# Editing a minibinder against a Chryseobacterium intein splicing region

The binder covers a surface made of strands and nearby loops, where aromatic side chains lie among acidic, basic and hydroxyl-bearing ones. This surface belongs to an intein N-terminal splicing region from Chryseobacterium, possibly a single domain of it, and the binder is a helical protein of 70 residues. None of these binders has been made or assayed: every structure and outcome is computed.

Target sequence: MRRTLPLLALLFFISLSTQVFGQSLVIETLDSYNKMGMTEFQNEVKKMNFKLSDKTQSADFVLNEYEHPTYKFKLSKFEYIKDKSQNRIEFEFNNLHDYKKYMEALQRGGYKETEKGKTITKEPYVDYYKGKQHIRMVLPKENQSAPYSILVFK

Starting binder: MRKDIDLKNVDFEKISVEDLRELTIEELVEIFYSNKGTREEFLKLVKKLVEVDSEINYPDLYASVKRNIQ

Predicted complex (target, then binder):
Amino acid sequence: MRRTLPLLALLFFISLSTQVFGQSLVIETLDSYNKMGMTEFQNEVKKMNFKLSDKTQSADFVLNEYEHPTYKFKLSKFEYIKDKSQNRIEFEFNNLHDYKKYMEALQRGGYKETEKGKTITKEPYVDYYKGKQHIRMVLPKENQSAPYSILVFK
Amino acid sequence: MRKDIDLKNVDFEKISVEDLRELTIEELVEIFYSNKGTREEFLKLVKKLVEVDSEINYPDLYASVKRNIQ
């Protein structure tokens, strides 16, 4: 009994410490953030220890960005007041492992590649659609290993 | 008449938001890449552009520049 309690506590601790954000921030979770208001979104991301890092606002545009103080991942909600088709959640991360997990999720989820291009700052991107659901994967520039971004449009 | 701005050697102590409003998106991207030691200062100016101007491309420029900071 006592020996199993220390082993179970160790396994529980190891399980908690091996959790990656790609498992916690699956596409469905990111999509759910699009359906929230900014206050509810703030409450959800603070549970994961994200801290507000940027608030940019005009008559036609709102951006709230949160940064994880340890991993420096960024989670942002974009709202365009007049053209809501650009509303999206952006999650910026820094490792190939999480990128591959998103790519596997896109394939299993039945998303189809529709377009490749480059952002205005020359990051390659690939667009995916499943019906009306639009996801963009933004890759690091050539000769860079990071960052990656997944954009989940509303 | 637009100021003659050297995109590769911008003095961020002197350049204003009004000066940047006269530049194209492509010129603003050139400022970002050509002035590596002052990218945080440029980001602050682009943030002001977004806050004071309804140009639809400034939010996308801001998002892209933020992604490329460090």

Each candidate is built from, and compared with, the best design so far, called the template. All edits are in the binder.

## N68Q

What comes of lengthening this amide late in helix 4? Predicted binding is stronger, and Q68 enters the template. Asparagine hydrogen-bonds to the target's T121 and E123. Glutamine keeps the E123 bond, trades T121 for Q144, and rests against E123 and K141. Its extra methylene probably lets it cover more of this polar edge.

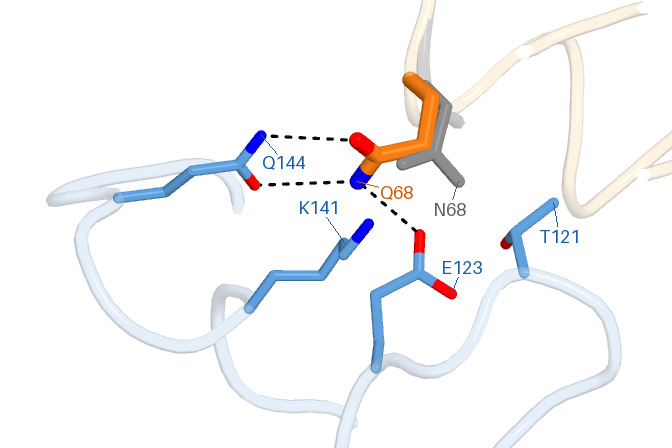
N68Q beside target T121, E123, K141 and Q144, with the old side chain gray, the new one orange and target residues blue. Each close-up shows one of several predicted models, with close polar atoms joined by dashes; the description keeps to bonds found in a majority of the models.

## P59V

How does valine compare with proline early in helix 4? The calculation favors it, so V59 is carried forward. Proline touches the target's F61 and Y80, whereas valine touches F61 and F78, and a compact branched side chain plausibly fits these rings better. Binder S54 also gains contacts with target S58, F61 and Y80, although binder Y62 loses its hydrogen bond to target T56.

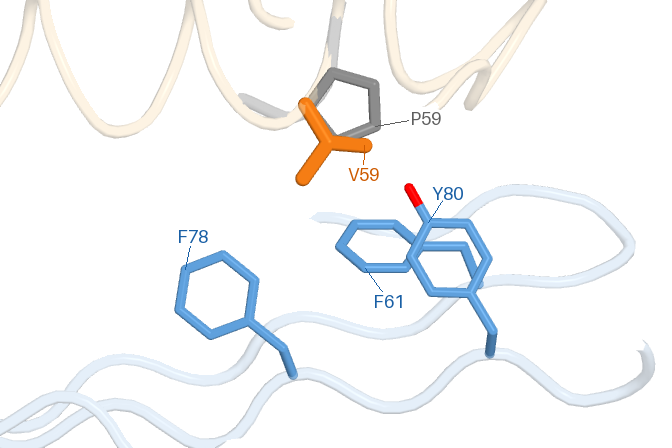
P59V with target F61, F78 and Y80.

## D4N

What if a loop near the binder's N-terminus loses a negative charge? Computed binding is essentially unchanged, and the template stands. Neither aspartate nor asparagine makes lasting contact with the target, so the swap has little to act on.

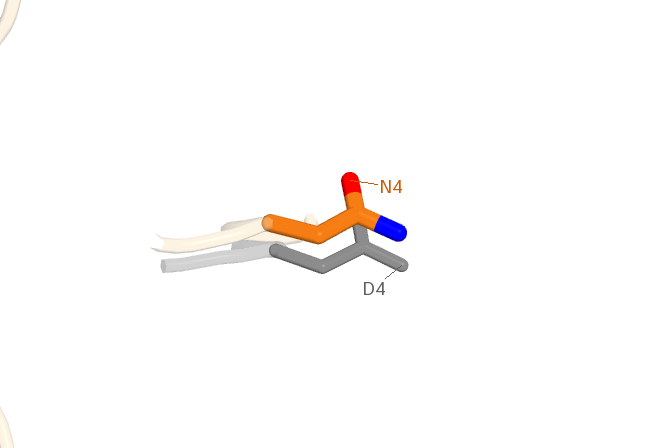
D4N, with no target residue near enough to draw.

## E55P

What does proline do in the loop before helix 4? Predicted binding stays about level, and E55 remains. Both residues only graze the target's Y80. A few contacts shift elsewhere, but this peripheral position appears to tolerate the loss of charge and a stiffer backbone.

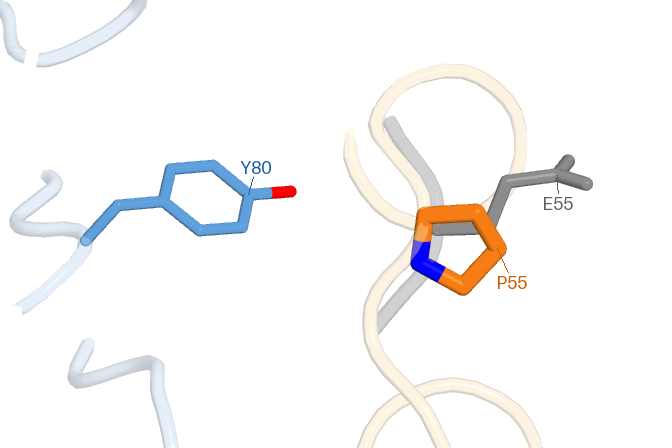
E55P near target Y80.

## K47H + Y62F

How does the binder fare with histidine in helix 3 and phenylalanine in helix 4? The pair is strongly disfavored by the calculation and is dropped. In the template, K47 forms a salt bridge with the target's D54 and hydrogen-bonds to T56 and the K55 backbone. Binder Y62 also hydrogen-bonds to D54, while lying against target T56 and L63.

The candidate has no reliably modelled placement, so its contacts cannot be read. Histidine is shorter than lysine and mostly neutral, and phenylalanine lacks tyrosine's hydroxyl. Either could undo the bonding around target D54.

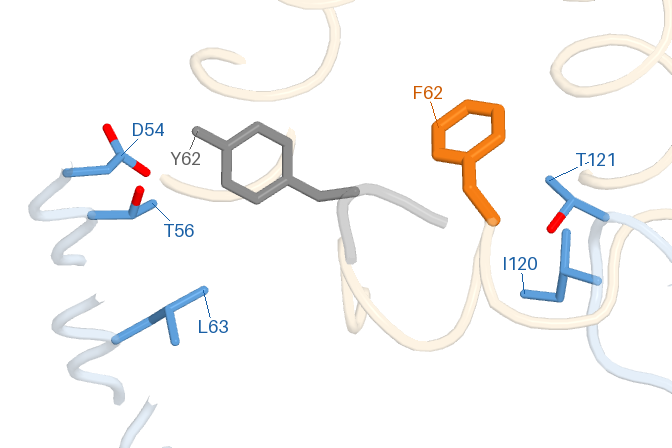
Y62F, laid onto the template's pose, with target D54, T56, L63, I120 and T121.

## V59L

What happens when position 59 grows by one carbon? Computed binding falls sharply, and valine stays. Leucine keeps the target's F61 and F78 and adds Y80. However, binder S54 loses hydrogen bonds to target S58 and the Y80 backbone, and binder V29 leaves target I120. The larger side chain may nudge the whole binder out of position.

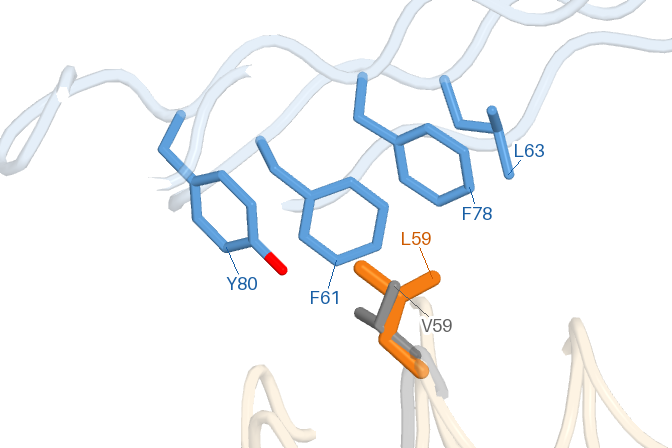
V59L among target F61, L63, F78 and Y80.

## R67L

What follows from replacing this helix 4 arginine with leucine? The edit is predicted to impair binding and is not kept. Arginine forms salt bridges with the target's E90 and E123. Leucine retains contact with P147 and meets E92, but cannot pair with a carboxylate, which probably makes it a poor match for this acidic patch.

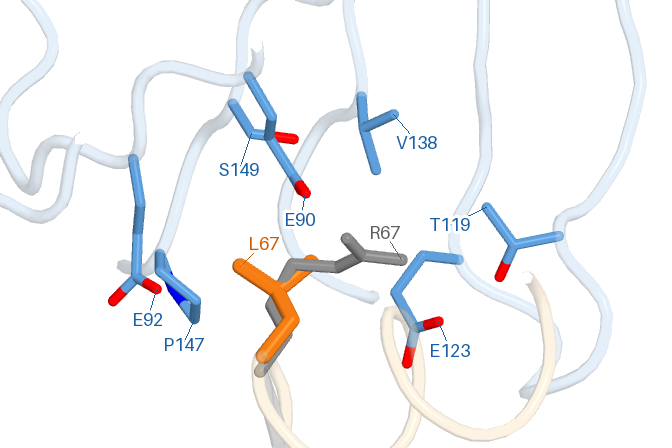
R67L with target E90, E92, T119, E123, V138, P147 and S149.

## Y33D + N57V

What is the effect of aspartate in helix 2 together with valine in helix 4? Computed binding goes up, and both edits join the template. Y33 lies against the target's T121 and hydrogen-bonds to its backbone and to K141, while D33 merely brushes K141. Position 57 only skims target I120, before and after.

These contacts do not explain the gain. It may come from resettling elsewhere: binder F32 now meets target T121, V59 reaches Y80, and Y62 bonds to E65, though some other contacts lapse. Neither edit can be credited alone.

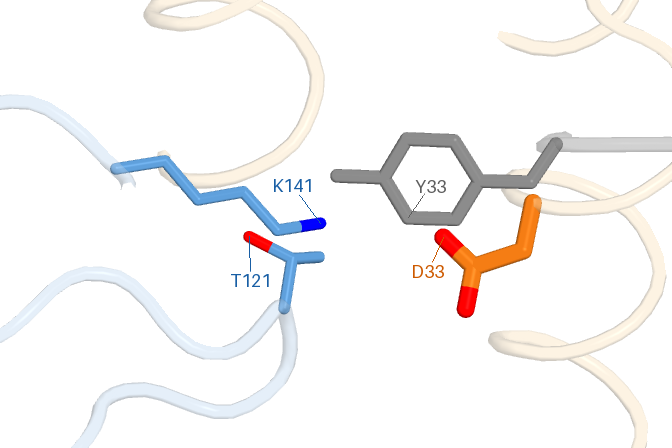
Y33D beside target T121 and K141.

## D60Y

How does an aromatic ring serve in place of this helix 4 aspartate? Predicted binding is much weaker, so the template keeps D60. The aspartate's salt bridge with target R88 gives way to a tyrosine hydrogen bond with Q86. Binder S64 also loses its bonds to target T119 and T121. Both the missing charge and the added bulk are plausible causes.

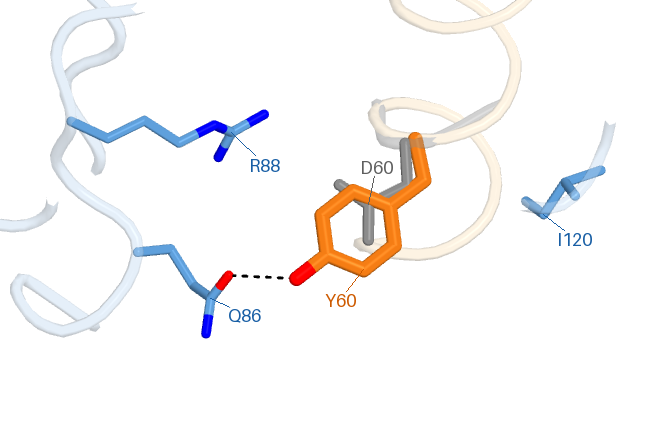
D60Y with target Q86, R88 and I120.

## V59M + Q70R

What about methionine at 59 with arginine at the binder's C-terminus? The calculation disfavors the combination, and neither edit is retained. Methionine holds the target's F61 and Y80 but loses F78. R70 gains a salt bridge with target E92 and contact with P147, where glutamine hardly engages. Meanwhile, binder D60 loses its bridge to target R88. A poor fit at 59 would agree with the leucine result, but the edits are not separated here.

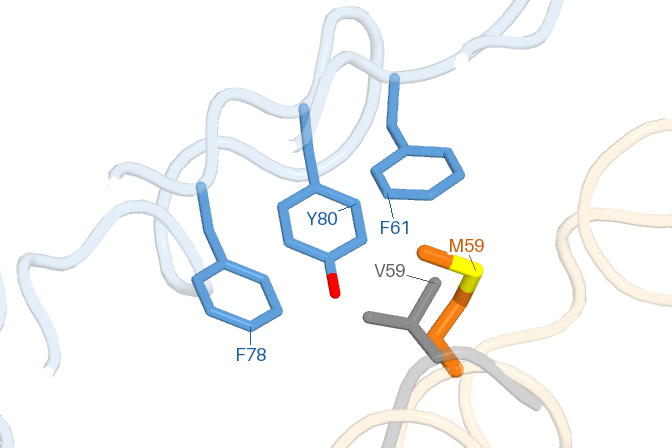
V59M with target F61, F78 and Y80.

## V50A + S54G

What results from trimming side chains in helix 3 and the following loop? Computed binding goes down, leaving the template as it is. Alanine still touches the target's F61 but no longer reaches T56. Glycine gives up serine's hydrogen bond to target S58 and most of its contact with F61. Together they probably leave this area less well covered.

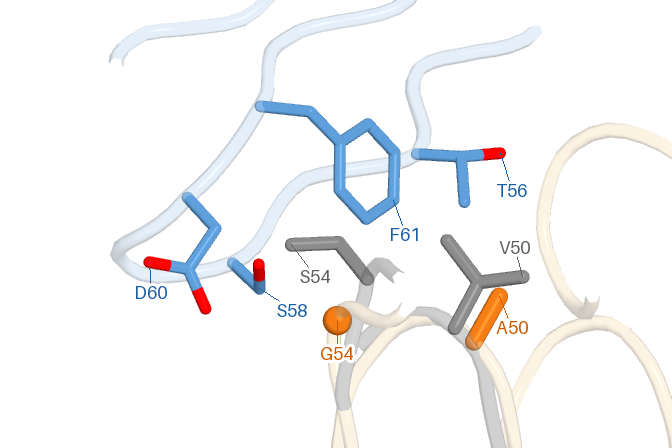
V50A + S54G with target T56, S58, D60 and F61.

## R67N

How does a short, neutral amide perform at 67? Predicted binding is weaker, and arginine remains. Asparagine hydrogen-bonds to the target's E90 and touches E92, but the salt bridges to E90 and E123 are gone, as are binder S64's bonds to target T119 and T121. Polarity alone seems not to replace arginine's charge and reach.

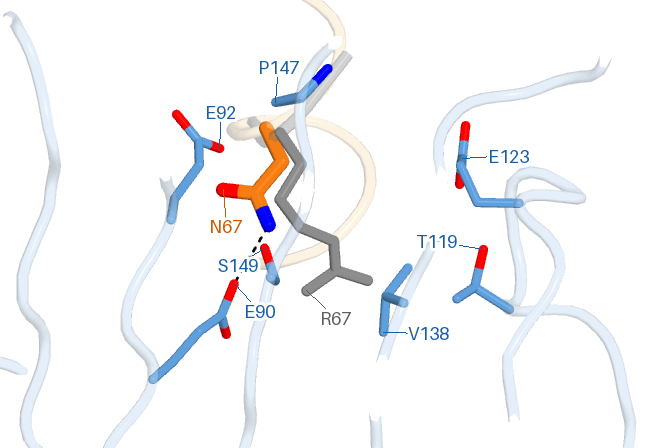
R67N with target E90, E92, T119, E123, V138, P147 and S149.

## K66R + R67Q

What if arginine moves one place earlier in helix 4, with glutamine filling its spot? This candidate is predicted to impair binding and is set aside. K66 forms salt bridges with the target's D54 and E65. R66 keeps E65, exchanges D54 for E90, and hydrogen-bonds to S76. Binder Q67 bonds to target E90 and S149, without arginine's bridge to E123. The new bonds apparently do not repay the lost charge pairing, though each edit's share is unknown.

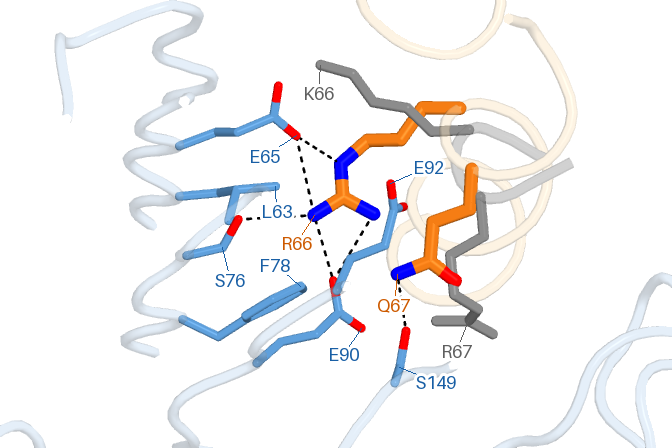
K66R + R67Q with target L63, E65, S76, F78, E90, E92 and S149.

## V50R

How does a long, charged side chain fare at this helix 3 position? Computed binding drops steeply, and V50 is retained. Valine sits against the target's T56 and F61. Arginine keeps F61, hydrogen-bonds to T56 and forms a salt bridge with D54. Yet binder K47 loses its bond to the target's K55 backbone, and binder V29 and F32 leave target I120 and T121. Arginine may crowd K47 and tilt the binder, so a new salt bridge need not be a net gain.

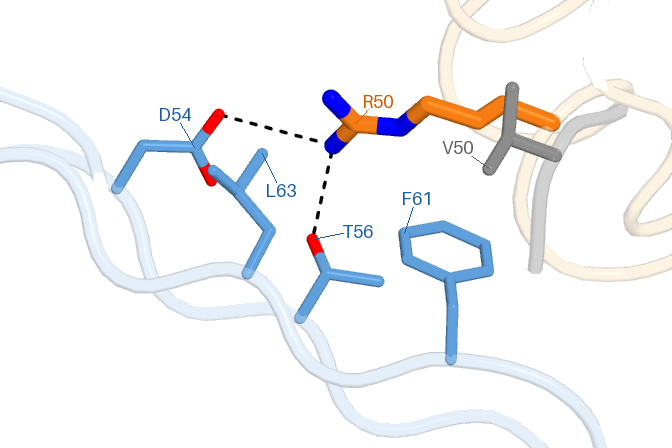
V50R with target D54, T56, F61 and L63.

## E51D

What happens when this helix 3 acid is shortened? The edit is disfavored by the calculation, so E51 stays. Glutamate rests on the target's T56, while aspartate only grazes T56, Q57 and S58. Since the charge is the same, lost reach is a likely cause, perhaps along with aspartate's lower helix propensity.

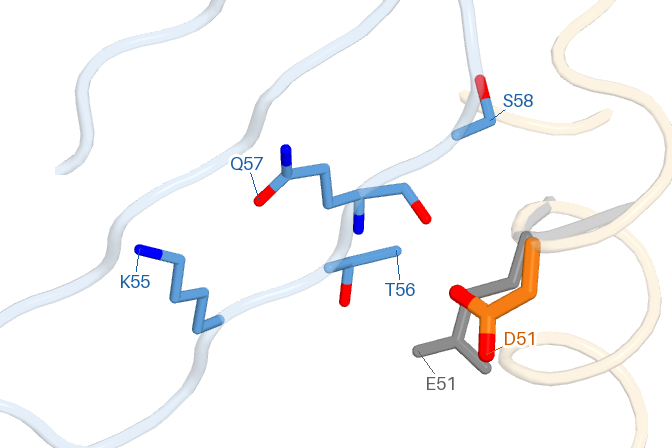
E51D with target K55, T56, Q57 and S58.

## Q70H

What does histidine do at the C-terminus? It makes no appreciable difference to predicted binding, and the template keeps glutamine. Q70 only brushes the target's K74 and P147, and histidine holds no consistent contact, so there is little to lose.

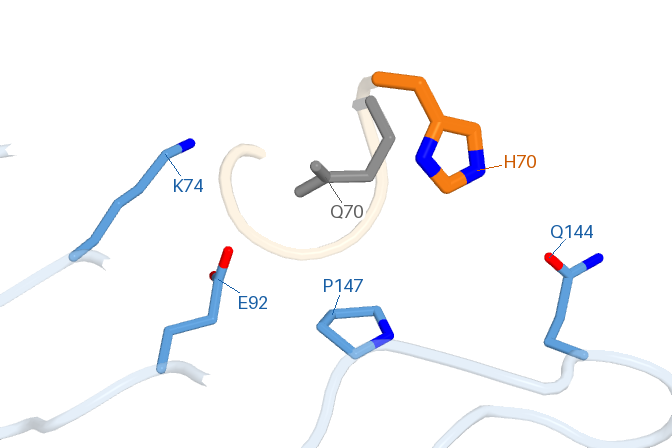
Q70H near target K74, E92, Q144 and P147.

## E51L + R67F

How do hydrophobic replacements in helices 3 and 4 work together? The calculation heavily disfavors them, and both are discarded. Leucine largely loses glutamate's contact with target T56. Phenylalanine lies against the target's E92, E123, P147 and Y148 but forfeits the salt bridges to E90 and E123. Binder K47 also loses its bonds to target K55 and T56. The charge loss fits the other results at 67, though it cannot be assigned the whole decline.

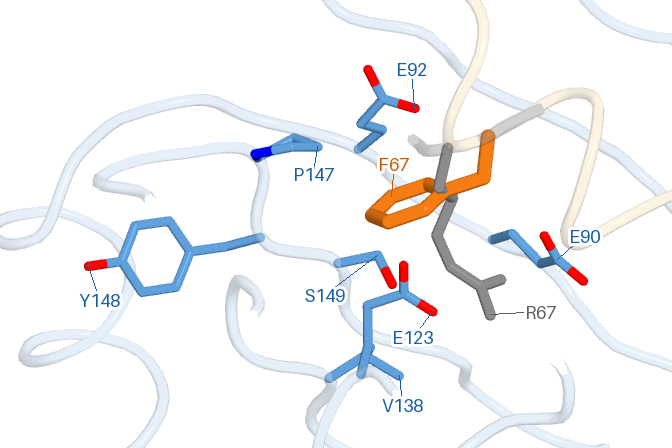
R67F with target E90, E92, E123, V138, P147, Y148 and S149.

## L61K

What comes of a lysine at 61 in helix 4? Predicted binding is far weaker, and leucine stays. Binder L61 nestles against the target's I120, whereas the lysine candidate cannot be placed on the target with confidence. A charge may be costly against that greasy side chain, or may disturb the binder's own packing.

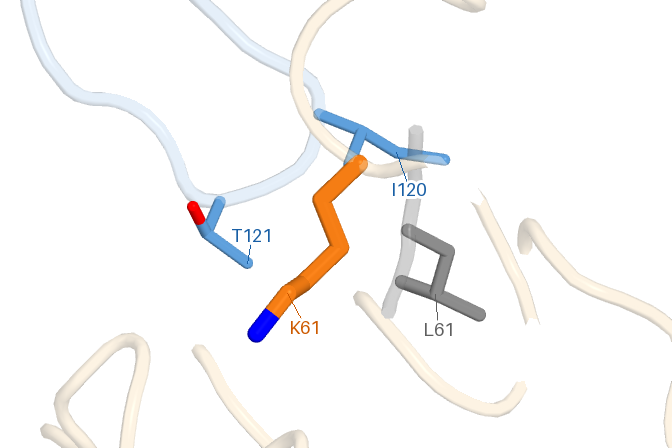
L61K with target I120 and T121.

## The final design and what the target wants

The best design carries Y33D + N57V + P59V + N68Q. Its predicted binding is far stronger than that of the start, and its interface is modelled with confidence.

Final binder: MRKDIDLKNVDFEKISVEDLRELTIEELVEIFDSNKGTREEFLKLVKKLVEVDSEIVYVDLYASVKRQIQ

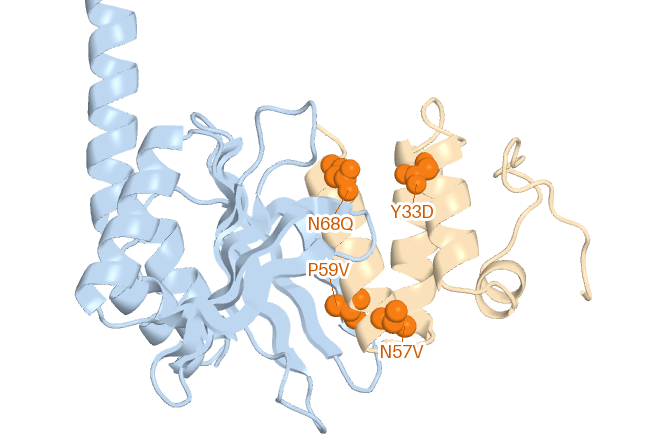
The final complex, with the target pale blue, the binder pale orange and side chains that differ from the start as orange spheres.

The predictions favor closely fitted hydrophobic side chains on the target's nonpolar patches. Binder V59 suits target F61, F78 and Y80, binder V50 covers target T56 and F61, and binder L61 meets target I120. In helix 2, binder V29 and F32 add contact with target I120 and T121, though neither is edited here.

Around these, they favor complementary charges: binder R67 for target E90 and E123, binder D60 for target R88 and, on evidence from paired edits, binder K47 and K66 for target D54 and E65. Binder Y62, S54 and S64 supply hydrogen bonds, while glutamate at 51 and glutamine at 68 do better than their shorter counterparts. D33 and V57 are supported only as a pair, and positions 4, 55 and 70 each tolerate the one edit tried there alone.

The predictions argue against larger side chains at 59, arginine at 50, lysine at 61, removing the charge at 60 or 67, and changing K47 and Y62 together. Above all, they favor judging a new contact by what it displaces across the rest of the interface.